Reshaping a nanobody against a DUF2007 domain

The starting design is a nanobody of 125 residues, modelled against a helical face of a DUF2007 domain-containing protein. Both chains are numbered sequentially, with no antibody numbering scheme.

Target: MWVDFKKAPNLMIAEMWKELLEGEGLPTQLLPEGHILSWGEQIPYRIMVPRGREHVAEEILRKL

Starting nanobody: QVQLQESGGGLVQAGGSLRLSCAASGRTSSIYAMGWFRQAPGKEREFVAAILLKSGSTKYVDSVKGRFTISRDNSKNTVYLEMNSLKPEDTAVYYCGAWRFVRDGSDLIVVVDYWGQGTQVTVSS

This is the structural model for those sequences.
Amino acid sequence: MWVDFKKAPNLMIAEMWKELLEGEGLPTQLLPEGHILSWGEQIPYRIMVPRGREHVAEEILRKL
Amino acid sequence: QVQLQESGGGLVQAGGSLRLSCAASGRTSSIYAMGWFRQAPGKEREFVAAILLKSGSTKYVDSVKGRFTISRDNSKNTVYLEMNSLKPEDTAVYYCGAWRFVRDGSDLIVVVDYWGQGTQVTVSS
Repeated sequence: MWVDFKKAPNLMIAEMWKELLEGEGLPTQLLPEGHILSWGEQIPYRIMVPRGREHVAEEILRKL
Repeated sequence: QVQLQESGGGLVQAGGSLRLSCAASGRTSSIYAMGWFRQAPGKEREFVAAILLKSGSTKYVDSVKGRFTISRDNSKNTVYLEMNSLKPEDTAVYYCGAWRFVRDGSDLIVVVDYWGQGTQVTVSS
């Protein structure tokens, strides 16, 4: 259902991506990358979009 | 372009408080977050706090949690850093920064693309 679209170096950057995409109507989910034992905000996050909607995400970025 | 202007720095005794302000002007619709970094002599600039301008979500470095509060007034394009229970180790030049999406070749990245001039905060023991 969800696929990787981008990676962010930390949670704050990931949240900025999420706000950008969701502000244009594209649901976005953030998952931490790495060990579950390290739930910190300073680890990379995967920015996930719905499968089959990658082109919508690409179009949003292209318009920037 | 975006210009950032800090104010509110100064000399304060340990345990005291200061409130920093950072006003943004210019093409402010291009920025997605604003925040504060600090740099003590001989040290690298470190992240302090940030706020996402649309949602109001806040982030802090662990050493200031519970003591510092970042807030925003979008009608004035201004963010504030309320610093309470100040310690000598908080002594630094505080810089306002603004994040935006920047195209780097075929990729899009998020960077602090705008910086203020810095304001000195000195906490005496």

The nanobody's CDR3 covers a hydrophobic patch on the target, formed by M12, I13, M16, W17, L20, L61 and L64, using W99, F101, L108 and V110. Alongside, its D107 forms a salt bridge with target K6, and its R103 hydrogen bonds to the backbone of target L61. CDR1 touches the target's M16 and L20, while CDR2 meets M12, M16 and the acidic E15 and E19.

Every structure and outcome here is computed, and none is measured. Each mutant is made from the best design so far, the baseline, and compared with it. Substitutions are always in the nanobody.

The first mutant pairs A50L with F101W, and its predicted binding is greatly reduced. In the baseline, A50 rests on target M12 and F101 lies against M16, W17, L20 and L64. Both replacements are bulkier, so crowding is plausible, but the model finds no reliable pose to show it.

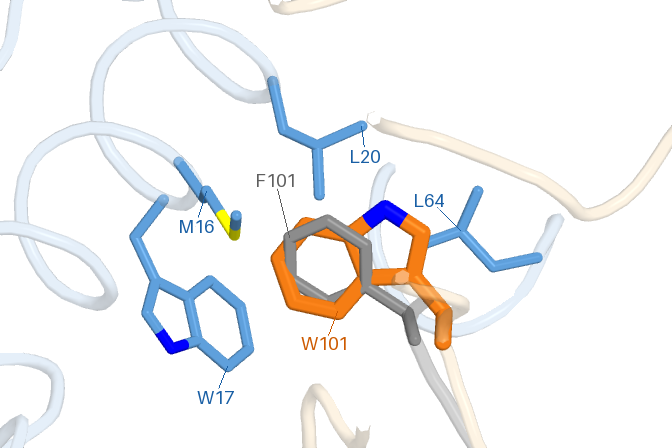
F101W by target M16, W17, L20 and L64, with the old side chain gray, the new one orange and target residues blue, as in all the close-ups. In every panel, a dashed line is a polar contact in that particular model; a bond that most other predictions lack is treated as absent in the text.

A33I with D107E comes out far behind in the prediction. A branched side chain replaces the small A33 against target M16, and the acid that pairs with target K6 grows longer. The mutant cannot be placed with confidence, and neither substitution can be singled out.

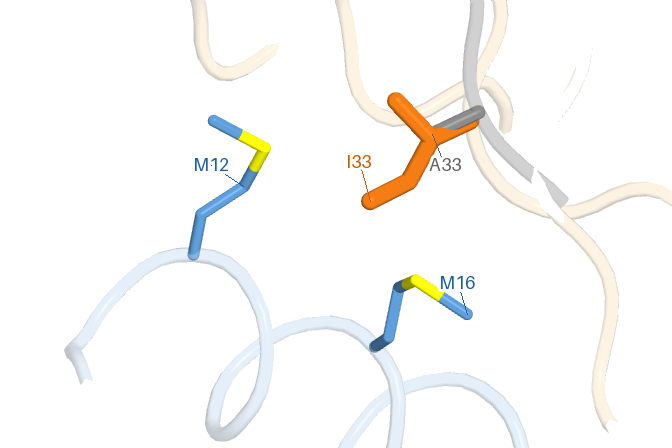
A33I with target M12 and M16.

Combining Y32G, S55H and D107E is computed to be unfavorable. Glycine removes the ring that leans on target L20, and histidine replaces the hydroxyl that hydrogen bonds to target E19. Either could matter, as could the longer acid, but the pose is again too uncertain to say.

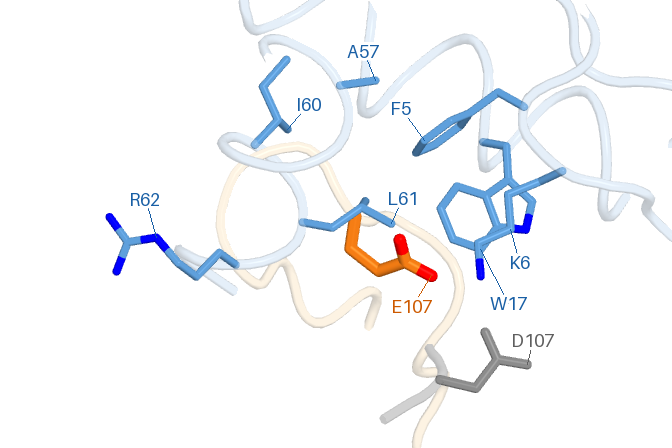
D107E laid onto the baseline's pose, near target K6, W17 and L61.

R100A, in CDR3, leaves predicted binding about unchanged. The arginine has no consistent partner, and alanine only grazes target M16. Nearby, the nanobody's I109 picks up target W17 and L61, while its S57 loses a hydrogen bond to E15. The starting design remains the baseline.

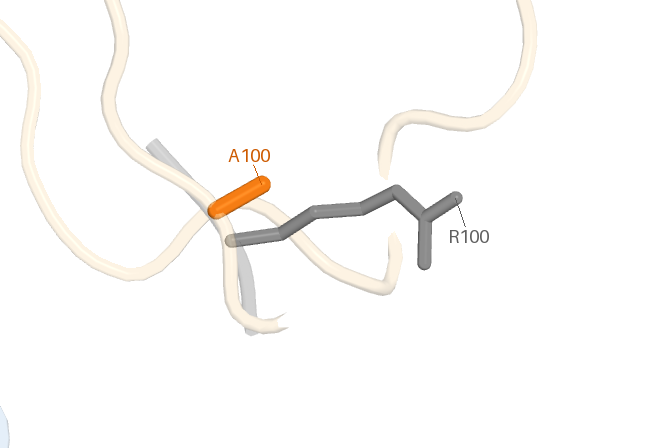
R100A, with no target residue close enough to be drawn.

When Y32W accompanies R100A, predicted binding is improved. The tyrosine touches only target L20, whereas tryptophan spreads across M16, E19 and L20. A100 has no steady contact and was neutral alone, so the gain probably comes from the broader ring covering more of the helix. Both substitutions enter the baseline.

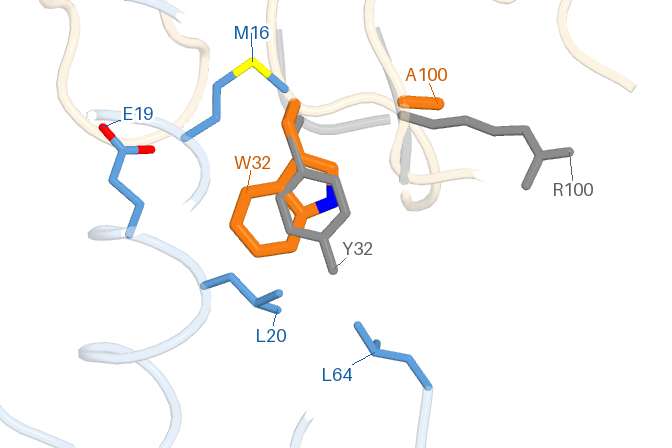
Y32W and R100A with target M16, E19, L20 and L64.

K59W comes out ahead in the prediction. The lysine pairs with target E15 in the starting design, but in the current baseline it merely brushes E41. Tryptophan lies against L11, M12, E15 and E41. Even among acids, a broad ring on the neighboring hydrophobic side chains seems worth more than a flexible positive charge. W59 is carried forward.

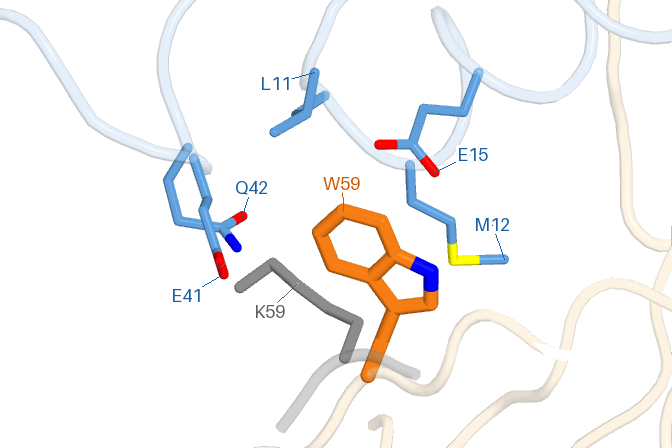
K59W with target L11, M12, E15, E41 and Q42.

With L52Y, S55Y and W59V together, predicted binding is weaker. Y52 gains a hydrogen bond to the backbone of target M12 but gives up E19, Y55 rests on E19 without serine's hydrogen bond, and V59 no longer holds the target. The pose shifts, taking the nanobody's L108 off W17 and L61 and breaking the salt bridge to K6. The new contacts apparently fail to cover these losses.

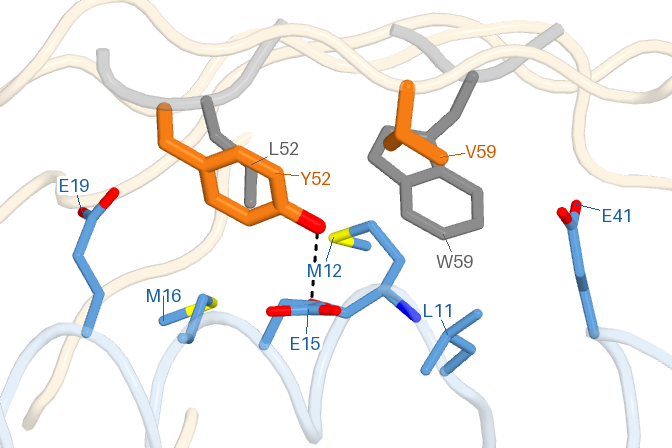
L52Y and W59V with target L11, M12, E15, M16, E19 and E41.

The mutant carrying S55H and F101T is much less likely to bind, by the model, and has no dependable pose. It changes the hydrogen bond partner of target E19 and puts a small polar residue where phenylalanine covers M16, W17, L20 and L64. Threonine seems a poor match for that greasy surface, though its share of the loss is unknown.

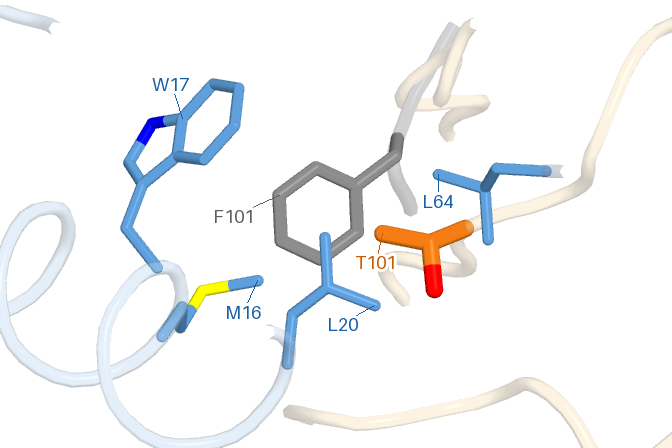
F101T laid onto the baseline's pose, with target M16, W17, L20 and L64.

I31V, K54R and L108I are computed to be favorable as a set. Position 31 has no steady contact before or after. R54 skims target E19 and G23, where lysine skims only E19, and I108 keeps W17 and L61 while letting go of L64. These small changes do not explain the gain or assign it to one substitution. All three join the baseline.

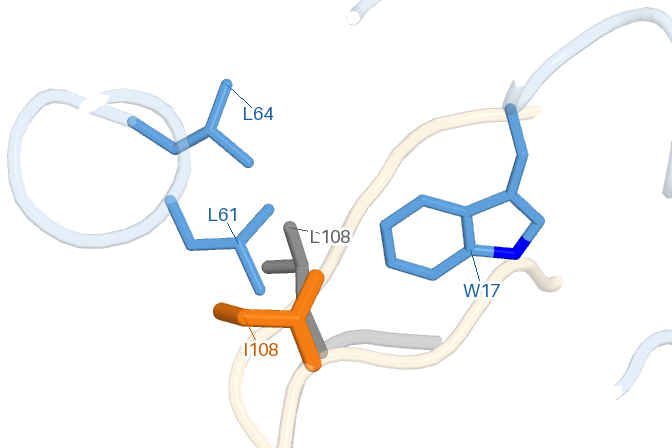
L108I with target W17, L61 and L64.

S55H, now on its own, sharply reduces predicted binding. Histidine rests against target E19, and a hydrogen bond remains, now involving backbone. Across the interface, however, the nanobody's D107 loses K6 and its I108 leaves W17 and L61. The larger residue may disturb how the whole nanobody sits, which fits the poor showing of every mutant enlarged here.

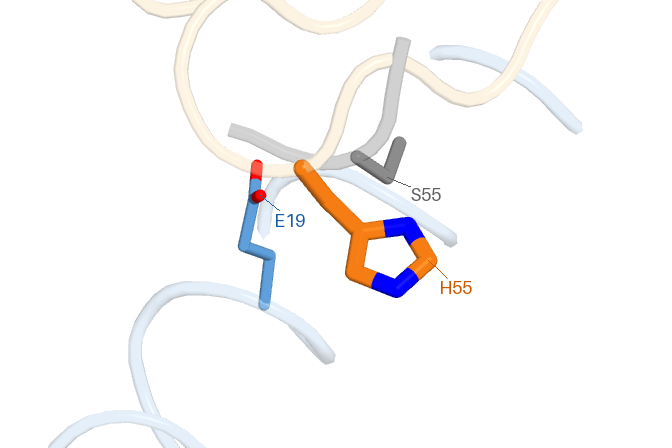
S55H with target E19.

For R54S, predicted binding is far weaker. Arginine only lightly touches target E19 and G23, and serine still grazes E19, so the local change looks too small for the result. Losing a positive charge near an acid may contribute. The nanobody also loses the contacts of L52 with M16, D107 with K6 and I108 with W17.

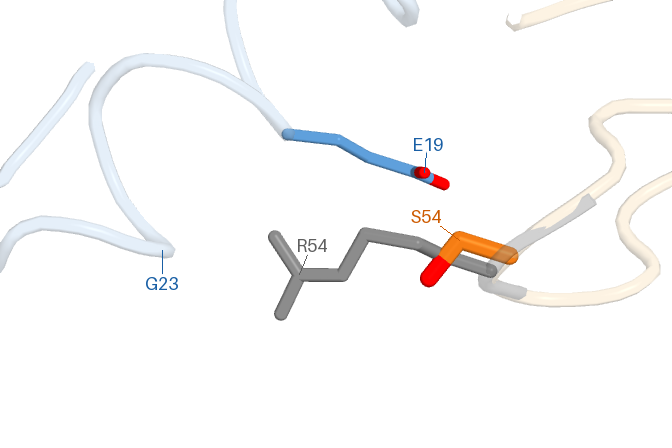
R54S with target E19 and G23.

L52I comes out behind in the prediction. Leucine spans target E15, M16 and E19, while isoleucine keeps E15 and M16 but misses E19. The two are equally large and similarly hydrophobic, so shape is the likely cause: isoleucine branches closer to the backbone and fits differently along the helix.

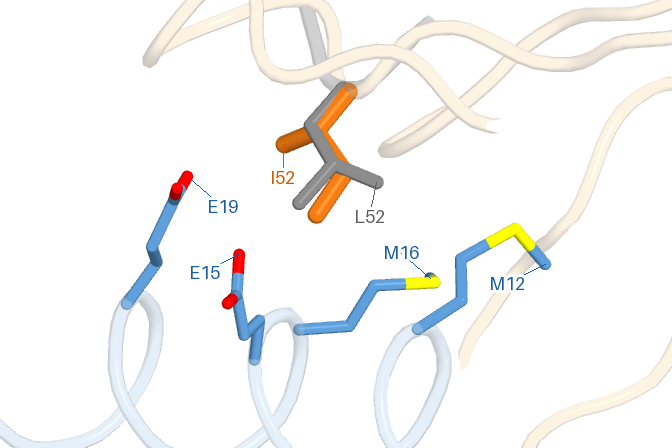
L52I with target M12, E15, M16 and E19.

Restoring two original residues with W59K and I108L is computed to be strongly unfavorable. K59 touches target L11 and M12 and forms a salt bridge with E15, but lacks tryptophan's contact with E41. L108 regains L64, while the bridge to K6 disappears. Given the earlier gain from K59W, the missing ring is a likely contributor.

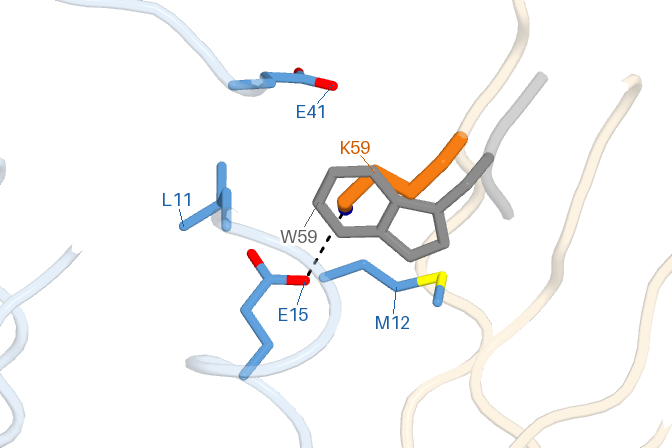
W59K with target L11, M12, E15 and E41.

Another pair of reversions, W32Y and W59K, falls far behind in the prediction. Y32 touches target M16 and L20, where the baseline's tryptophan touches E19 and L20. K59 forms salt bridges with E15 and E41 but leaves M12. The pose moves and the bridge to K6 is lost. The added charge pairs seem a poor trade for the tryptophans.

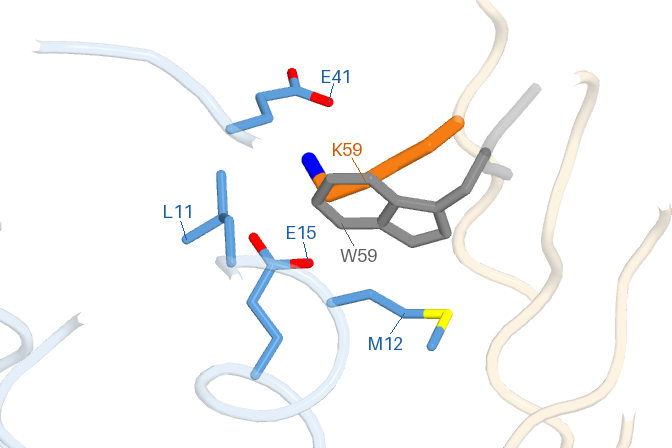
W59K with target L11, M12, E15 and E41.

F101V makes the nanobody much less likely to bind, by the model. Phenylalanine reaches target M16, W17, L20 and L64, and valine retains only L64. The nanobody's A50 also comes off M12. Hydrophobic character alone appears insufficient here, since the side chain has to reach across the patch.

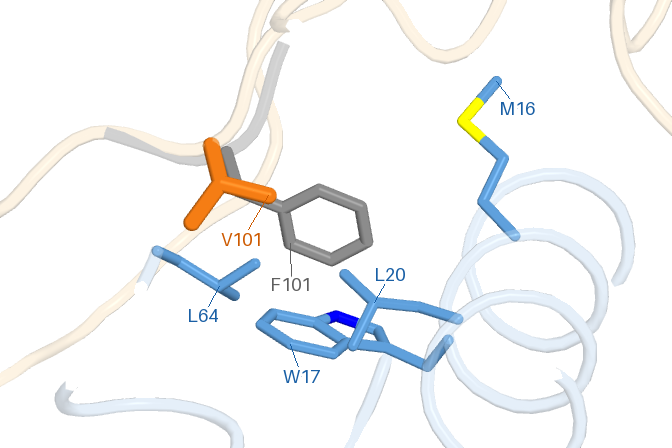
F101V with target M16, W17, L20 and L64.

With S57E and V110A, predicted binding is essentially unchanged. E57 brings a negative charge close to target E15, which serine just brushes. A110 keeps I13 and M16 but loses W17, while the nanobody's I108 gains a backbone hydrogen bond to K6. The apparent costs may be small or offset, and the baseline stays.

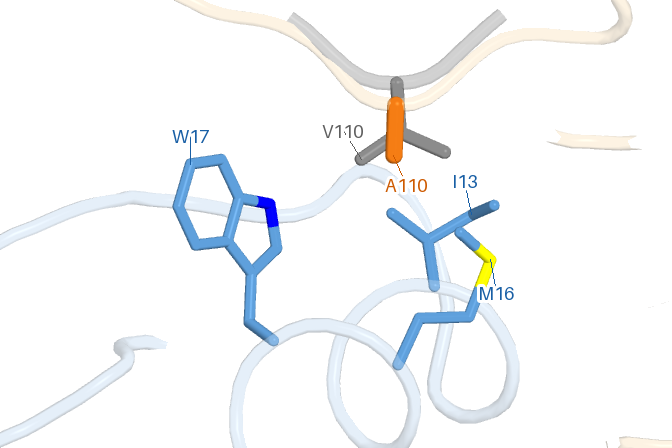
V110A with target I13, M16 and W17.

L52H, W59N and F101V together are computed to be highly unfavorable, and no trustworthy pose emerges. Polar residues replace the leucine and tryptophan that lie along the target helix around E15. Because F101V is already very costly alone, this says little about the other two.

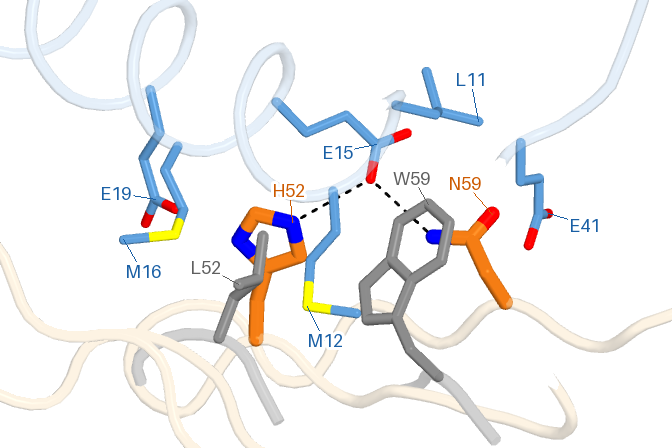
L52H and W59N with target L11, M12, E15, M16, E19 and E41.

Predicted binding drops steeply with I108K and V110L. In the baseline, I108 sits on target W17 and L61, and V110 on I13, M16 and W17. Neither replacement keeps a steady contact, the pose shifts, and the bridge to K6 breaks. Lysine may be unwelcome on this hydrophobic surface and leucine may be too large, but their effects cannot be separated.

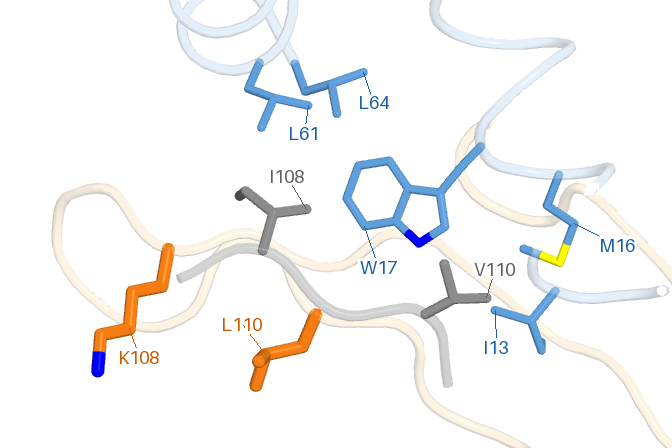
I108K and V110L with target I13, M16, W17, L61 and L64.

L52F, R54N and D107E come out about level with the baseline in the prediction. F52 keeps target E15, M16 and E19 and adds M12, N54 has no steady partner, and E107 preserves the salt bridge with K6. The nanobody's W59 loses E41. Arginine at 54 is thus dispensable in this combination, perhaps because the others compensate. None of the three is kept.

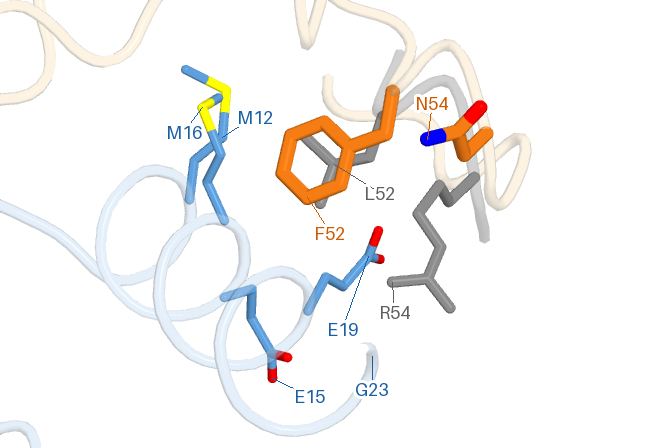
L52F and R54N with target M12, E15, M16, E19 and G23.

The best design overall carries I31V, Y32W, K54R, K59W, R100A and L108I. Its predicted binding is far stronger than that of the start, and its interface is modelled with confidence.

Final nanobody: QVQLQESGGGLVQAGGSLRLSCAASGRTSSVWAMGWFRQAPGKEREFVAAILLRSGSTWYVDSVKGRFTISRDNSKNTVYLEMNSLKPEDTAVYYCGAWAFVRDGSDIIVVVDYWGQGTQVTVSS

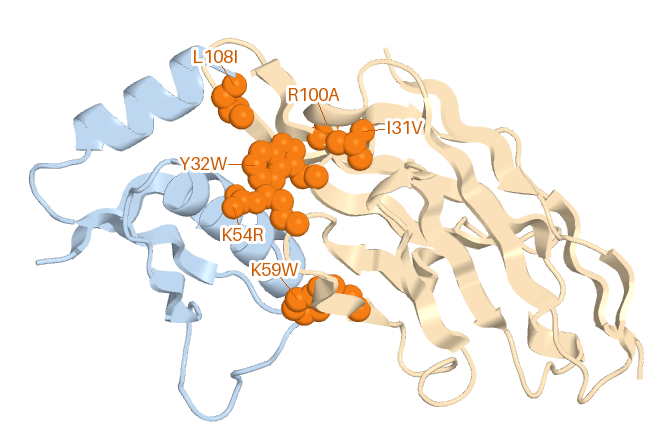
The final complex, with the target pale blue, the nanobody pale orange and the side chains that differ from the start as orange spheres.

Against this target, the predictions favor broad, well-fitted coverage of the hydrophobic face. In the nanobody, that means phenylalanine at 101 over the target's M16, W17, L20 and L64, with W99 on M12 and M16, I108 on W17 and L61, and a small hydrophobic residue at 110. They also favor tryptophan at 32, over E19 and L20, and at 59, over L11, M12, E15 and E41.

Around this core, the favored nanobody has leucine at 52, or possibly phenylalanine, a small serine at 55 to hydrogen bond with target E19, and an acid at 107 for target K6, a pairing lost in many of the weaker mutants. Arginine is the safest choice at 54, while 100 can do without it. The changes to avoid, by the model, are shrinking F101, enlarging S55, putting isoleucine at 52 or serine at 54, and trading W59 for a salt bridge. Extra bulk at 33, 50, 101 or 110 and a charge at 108 also look risky, though each is seen only alongside another substitution.